A methionine on one helix of the target, the DNA binding domain of an excisionase family protein from Campylobacter, lies beneath the CDR1 and CDR2 loops of a designed nanobody. Around it, the site takes in neighboring helices and the target's C-terminal tail.

Target sequence: MKIIKKLQKDGSFKEQTFYSVDEVAKMHSVTHTTVRLWISKGILKSIKLGKGYYMSKETILDFQKTDGLS

Starting nanobody: QVQLVESGGGLVQAGGSLRLSCAASGSISSSWNMGWYRQAPGKQREVVATSLSSYPDLYADSVKGRFTISRDNDKNTVDLQMNNLKPEDTADYYCRAIKFYPDGSAVSYWGQGTQVTVSS

The two are predicted to dock like this:
Amino acid sequence: MKIIKKLQKDGSFKEQTFYSVDEVAKMHSVTHTTVRLWISKGILKSIKLGKGYYMSKETILDFQKTDGLS
Amino acid sequence: QVQLVESGGGLVQAGGSLRLSCAASGSISSSWNMGWYRQAPGKQREVVATSLSSYPDLYADSVKGRFTISRDNDKNTVDLQMNNLKPEDTADYYCRAIKFYPDGSAVSYWGQGTQVTVSS
């Protein structure tokens, strides 16, 4: 889990939480290979942070809001 | 076939508390996620809190620190303790059980919903 503070237009900071591929795999009871496949298919949006790919908390909640295929 | 039944909704004053309960008609494997969702009039349904199978619970930012999800696999229940309620928490609240599959599809069961109204 990584937390990033993003400067807002009003000068305040907003914390954004990001999860690794392994963490997302644990959340959904699937393998990390499956999560990488979901990323490659565009089912989950990711960002690159250093050498790894991460998914925002907003991405995860949106994924869980649907039946997974949107 | 699993049925989910919500209870505990009602009218409450701002600053008050409610506890929602969701009972499943049968055992739901710990590998399924269970959660609470809500939909206010004219808004899209949103995730409130999710009890995840192998990870700490997730909360929407708008409820973090005020709401607590708890799951009891022995009783086949998932509860949502809602404290310091605000008028913007007014919505229909739904219980859901969901299982994701490697192809990206999912199977889910939804409850019928319970209404929460928070008056100012």

All structures and outcomes here are computed predictions, untested by experiment. Numbering runs sequentially along each chain, not by an antibody scheme, which makes the methionine target Met27. Residues belong to the nanobody unless marked as the target's. Each mutant is built on, and compared with, the incumbent, the best design so far.

S54G removes a CDR2 side chain that rests against target Lys26. The mutant is predicted to bind more weakly than the start. Gly54 hardly reaches the lysine, and glycine may also make the loop more flexible.

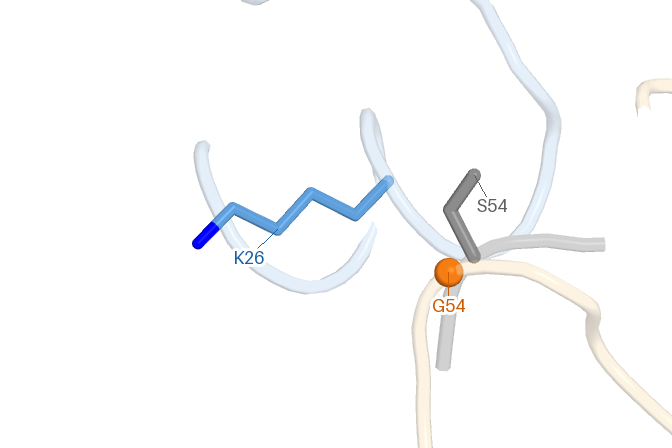
S54G beside target Lys26, with the old side chain in gray, the new residue in orange and the target in blue. Only one of the repeated predictions is pictured each time, with dashes for its possible hydrogen bonds; a bond that most other predictions lack is treated as absent in the text.

S31D/Y55V/S108Y alters all three CDRs. The Ser31 backbone hydrogen-bonds to target Ser29, and Ser108 grazes target Asp67. Tyr55 lies against target Tyr19, Glu23, Lys26 and Met27, hydrogen-bonding to the glutamate. The combination is predicted to be severely damaging. No reliable binding mode emerges; loss of the broad tyrosine ring is a plausible cause, though it is not isolated.

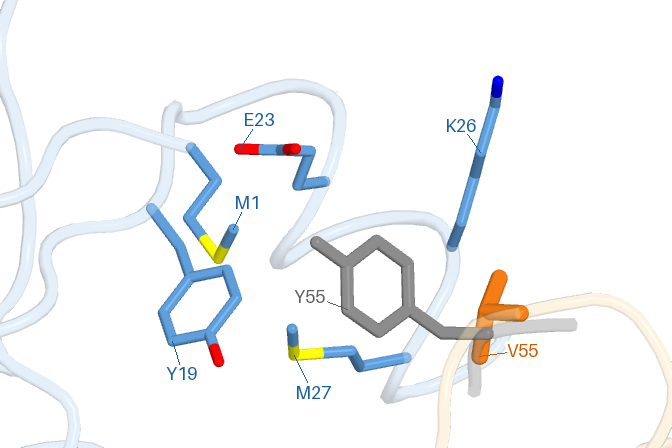
Y55V among target Tyr19, Glu23, Lys26 and Met27.

In L58Y/S105V, the CDR2 leucine being replaced touches target Met27 and Leu61, while Ser105 in CDR3 has no stable partner. Weaker binding is predicted. Tyr58 meets target Lys57 and Leu61, but Tyr37 and Thr50 lose their hydrogen bonds to target Gln64, suggesting that the bulkier ring disturbs the fit along this helix.

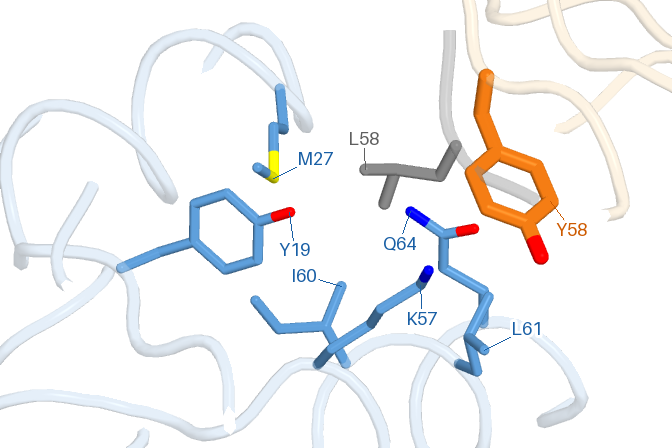
L58Y with target Met27, Lys57, Leu61 and Gln64.

S53T adds a methyl group to a CDR2 serine that hydrogen-bonds to target Ser29. The mutation is predicted to be tolerated, with no clear gain, so the start remains the incumbent. Threonine's hydroxyl keeps the bond, which probably explains the tolerance, although the Ser31 backbone loses its own bond to that residue.

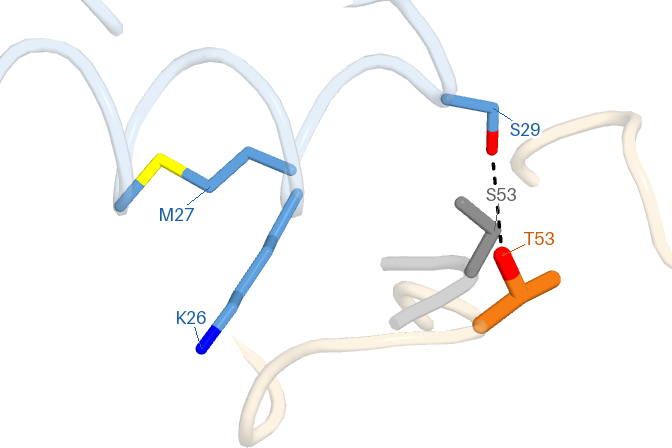
S53T near target Lys26, Met27 and Ser29.

S53R/Y55S/S108V replaces the same serine, the tyrosine covering target Glu23 and its neighbors, and the serine skimming target Asp67. This mutant is predicted to bind far more weakly. It cannot be placed on the target with confidence. A serine at 55 presumably cannot replace the ring's surface, and arginine may be too large for position 53.

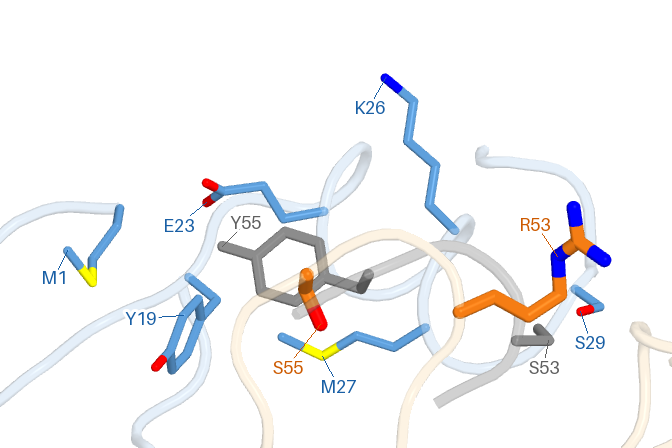
Y55S and S53R with target Tyr19, Glu23, Lys26, Met27 and Ser29.

Y55R/G104R puts arginines in place of that tyrosine and of a CDR3 glycine lightly touching target Trp38 and Ile43. The pair is predicted to be damaging. Arg104 lies against target Ile43, but Arg55 finds no lasting partner, despite the nearby target Glu23, and hydrogen bonds from Ser31, Asn33 and Thr50 disappear. Complementary charge seems a poor substitute for aromatic packing here.

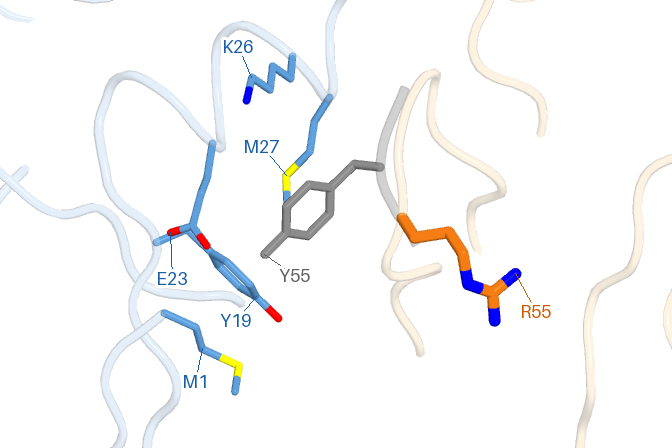
Y55R with target Tyr19, Glu23, Lys26 and Met27.

N33S/L52F/S105P changes two neighbors of target Met27: Asn33 in CDR1 hydrogen-bonds to its backbone, and Leu52 in CDR2 leans on it. Ser105 has no regular contact. The set is predicted to be advantageous and becomes the incumbent. Phe52 spans target Met27 and Gln64, Pro105 brushes target Asp67 and Leu69, and Pro102 now meets target Thr34. Ser33 gives up the hydrogen bond, and Ser54 eases away from target Lys26. A wider ring and a stiffer CDR3 may outweigh these losses, but their shares cannot be separated here.

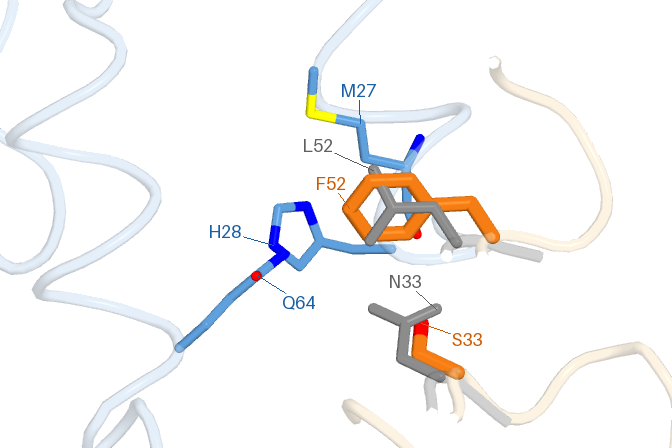
L52F and N33S beside target Met27, His28 and Gln64.

S54D/I98S/A106H replaces Ser54 and Ile98, which only graze target Lys26 and Thr66 respectively, and Ala106, which sits against target Asp67 and pairs with its backbone. Predicted binding weakens. His106 loses that pairing, Ser98 holds no contact, and the salt bridge from Arg96 to target Asp67 breaks. The likely cost is CDR3's grip on the tail.

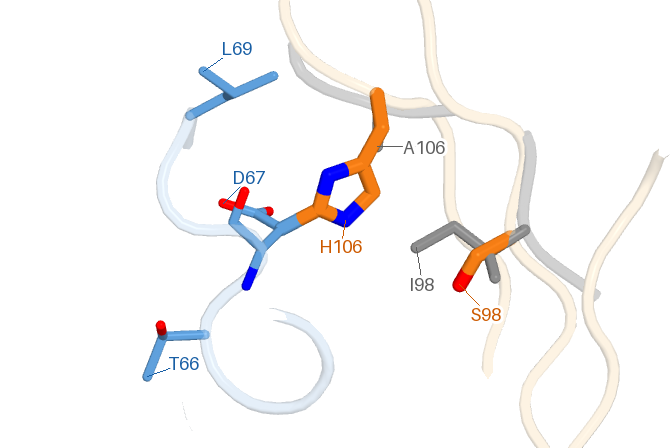
A106H and I98S along target Thr66, Asp67 and Leu69.

Y55D/L58F/F100L acts on well-packed residues: Tyr55 on its patch around target Glu23, Leu58 now against target Tyr19, Lys57 and Leu61, and Phe100 of CDR3 among target His28, Trp38 and Phe63. The changes are predicted to be highly damaging. With no dependable complex to inspect, the cause is uncertain, but Asp55 would both remove a ring and bring negative charge toward the glutamate.

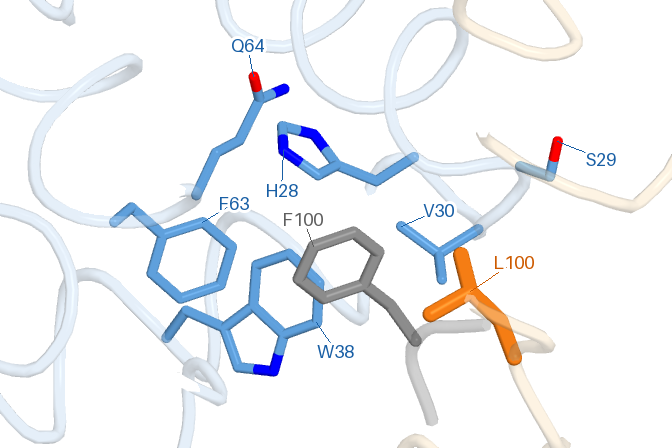
F100L laid onto the incumbent's pose, with target His28, Trp38, Phe63 and Gln64.

F52L/P102E removes the ring bridging target Met27 and Gln64, along with a CDR3 proline that touches target Thr34 and hydrogen-bonds through its backbone to target Trp38. Much weaker binding is predicted. Leu52 retains only the methionine, and Glu102 keeps the threonine but loses the hydrogen bond. Proline may hold the backbone in a shape suited to that bond.

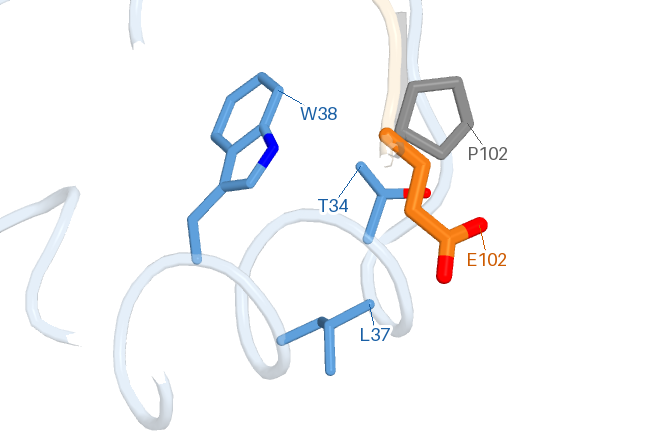
P102E near target Thr34, Leu37 and Trp38.

T50L/L58Y/F100L replaces a CDR2 threonine hydrogen-bonded to target Gln64, the leucine beside target Leu61, and the phenylalanine in the target's aromatic cluster. Together they are predicted to be very damaging. Leu100 still reaches the cluster, but Leu50 makes little contact and the nanobody shifts, losing the Tyr59 backbone bond and Asp61 salt bridge to target Lys57. The altered shapes apparently disturb how the whole binding face seats.

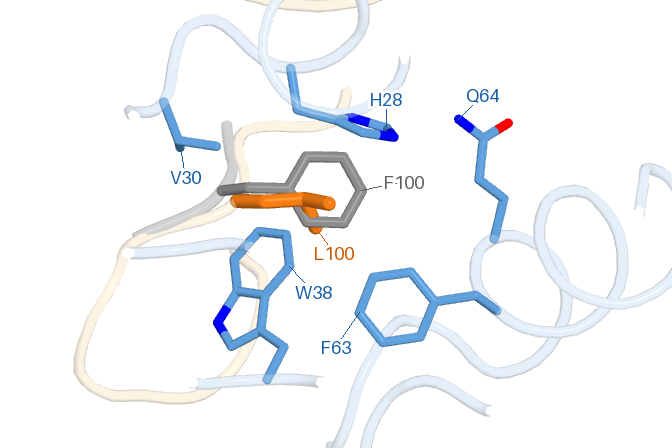
F100L among target His28, Val30, Trp38 and Phe63.

S33N/Y101L exchanges two residues with only glancing contacts, Ser33 at target Met27 and Tyr101 of CDR3 at target Trp38. The mutant is predicted to bind more tightly, and both mutations are carried forward. Asn33 regains its bond to the methionine's backbone, while Leu101 stays peripheral. Tyr37, Ser54 and Leu58 gain packing against target Lys65, Lys26 and Ile60 respectively, though Thr50 loses its hydrogen bond. The amide's longer reach is the likelier explanation, but neither mutation is tested alone.

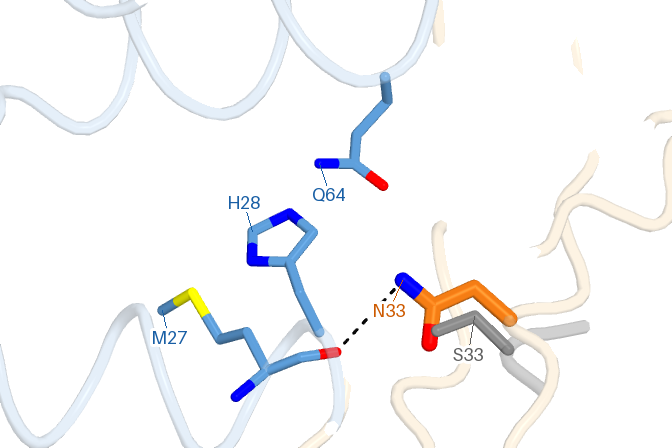
S33N beside target Met27, His28 and Gln64.

In F52L/S54G/P105R, the outgoing residues rest on target Met27 and Gln64 (Phe52), Lys26 (Ser54) and Leu69 (Pro105). The result is predicted to be damaging. Arg105 still touches the leucine, but both CDR2 positions lose contact and Leu58 leaves target Ile60, which points to looser packing around CDR2.

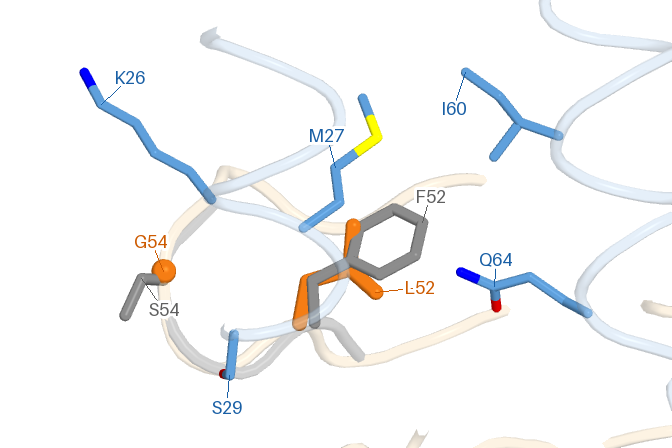
F52L and S54G with target Lys26, Met27, Ile60 and Gln64.

Y55R/L58Y takes the tyrosine from the patch around target Glu23 and introduces another where Leu58 contacts target Lys57, Ile60 and Leu61. It is predicted to bind more weakly than the incumbent. Arg55 again has no stable partner, Tyr58 misses the isoleucine, and framework residues Tyr37 and Val47 withdraw from target Lys65. Both replacements appear to fit poorly, as in their earlier combinations.

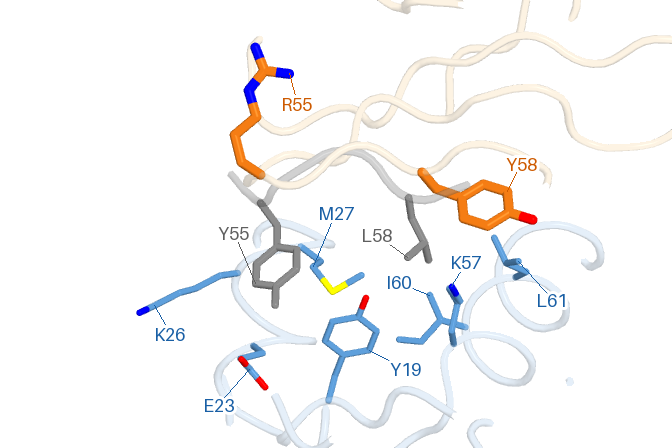
L58Y and Y55R with target Tyr19, Glu23, Lys57, Ile60 and Leu61.

F52L alone changes the residue spanning target Met27 and Gln64. This single mutation is predicted to be damaging. Leu52 keeps only the methionine, while Leu58 loses target Ile60 and Phe100 loses target Trp38. The comparison isolates a benefit of phenylalanine, whose larger, flat side chain probably fills the space between the two helices and steadies nearby contacts.

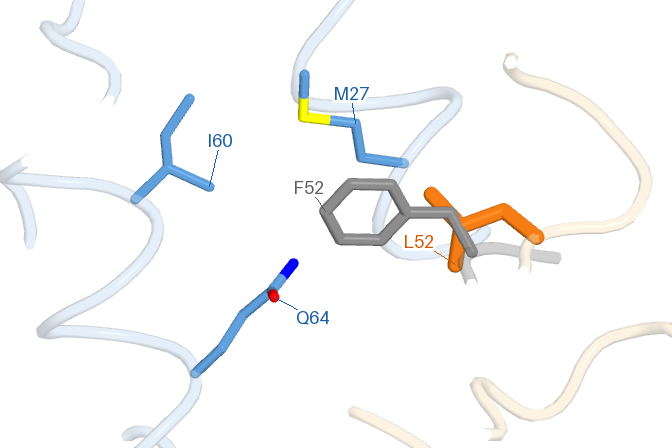
F52L with target Met27, Ile60 and Gln64.

S31T/F52L/P105S combines that substitution with changes to Ser31, now only grazing target Ser29, and Pro105, which lies on target Leu69. Predicted binding falls sharply. Thr31 adds no contact, Leu52 again misses target Gln64, and Ser105 scarcely reaches the leucine. CDR3 gains backbone bonds to target Thr34 and Trp38 but loses packing at Phe100 and Pro102. Removing Pro105 may loosen the loop and compound the loss at 52.

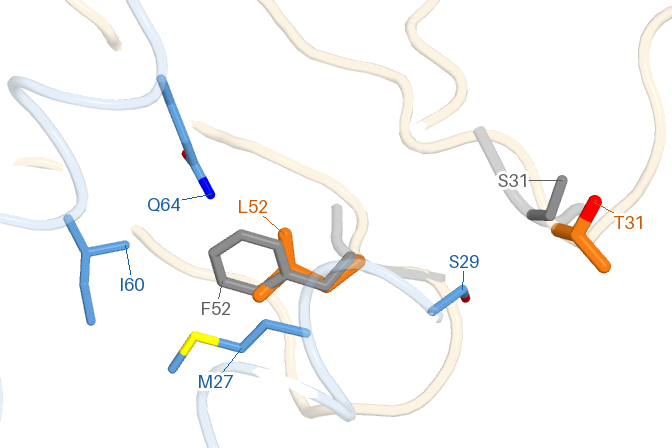
F52L and S31T near target Met27, Ser29 and Gln64.

V107Y enlarges a CDR3 valine that has no consistent contact with the target. The mutation is predicted to be advantageous and gives a new incumbent. Tyr107 lies against target Leu69, and the backbones of Ala106 and Ser108 both pair with that leucine's backbone, as Ala106 releases target Asp67. The ring probably shelters the hydrophobic side chain and helps align the tail along CDR3 like a short strand.

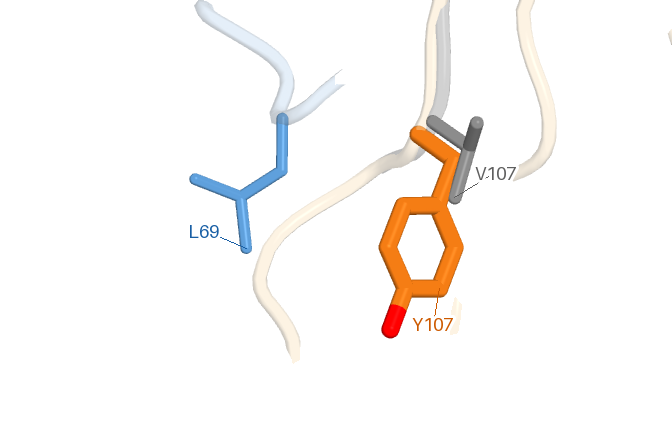
V107Y beside target Leu69.

F52V/S54D/A106I alters Phe52 between target Met27 and Gln64, Ser54 on target Lys26, and Ala106, backbone-paired with target Leu69. The mutant is predicted to bind more weakly. Ile106 touches the target's tail from Thr66 to Leu69 but forfeits the pairing. Asp54 stays on the lysine, Val52 reaches only the methionine, and Ser53 loses its bond to target Ser29. The added contacts seem insufficient to repay these losses.

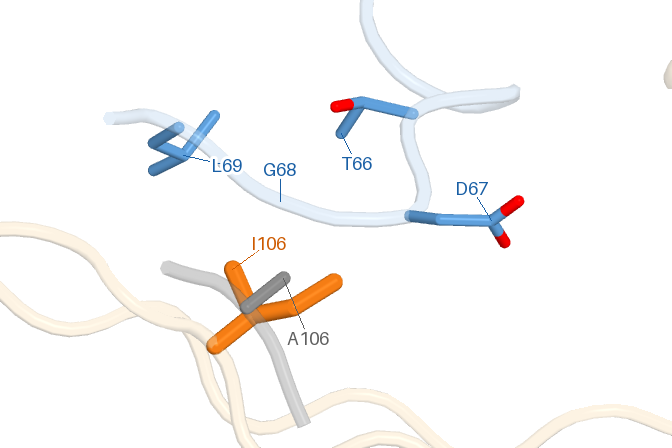
A106I along target Thr66, Asp67, Gly68 and Leu69.

The best design is therefore L52F/Y101L/S105P/V107Y, with Asn33 as in the start. Its interface is modelled with confidence, and it is predicted to bind far more tightly than the starting nanobody.

Final sequence: QVQLVESGGGLVQAGGSLRLSCAASGSISSSWNMGWYRQAPGKQREVVATSFSSYPDLYADSVKGRFTISRDNDKNTVDLQMNNLKPEDTADYYCRAIKFLPDGPAYSYWGQGTQVTVSS

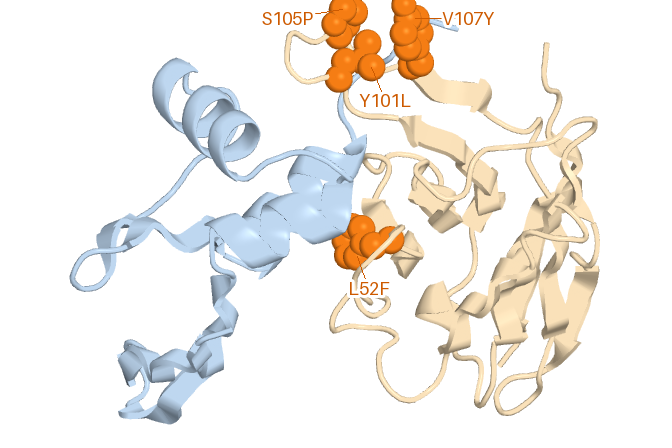
The final complex, with the target in pale blue, the nanobody in pale orange and side chains that differ from the start as orange spheres.

For this target, the predictions favor aromatic side chains spread across the site: Phe52 between target Met27 and Gln64, Tyr55 over target Tyr19, Glu23, Lys26 and Met27, Phe100 among target His28, Trp38 and Phe63, and Tyr107 on target Leu69. Single mutations support positions 52 and 107, whereas the case for 55 and 100 rests on contacts and combined mutations. Leucine appears to suit position 58, and prolines at 102 and 105 may keep CDR3 in shape.

The favored polar contacts are an amide at 33 for the backbone of target Met27, a small hydroxyl side chain at 53 for target Ser29, Asp61 opposite target Lys57, and backbone pairing with the tail at 106 and 108. The predictions argue against small or charged residues at 55, aliphatic residues at 52 and glycine at 54, and, less directly, against rings at 58 and bulky side chains at 106.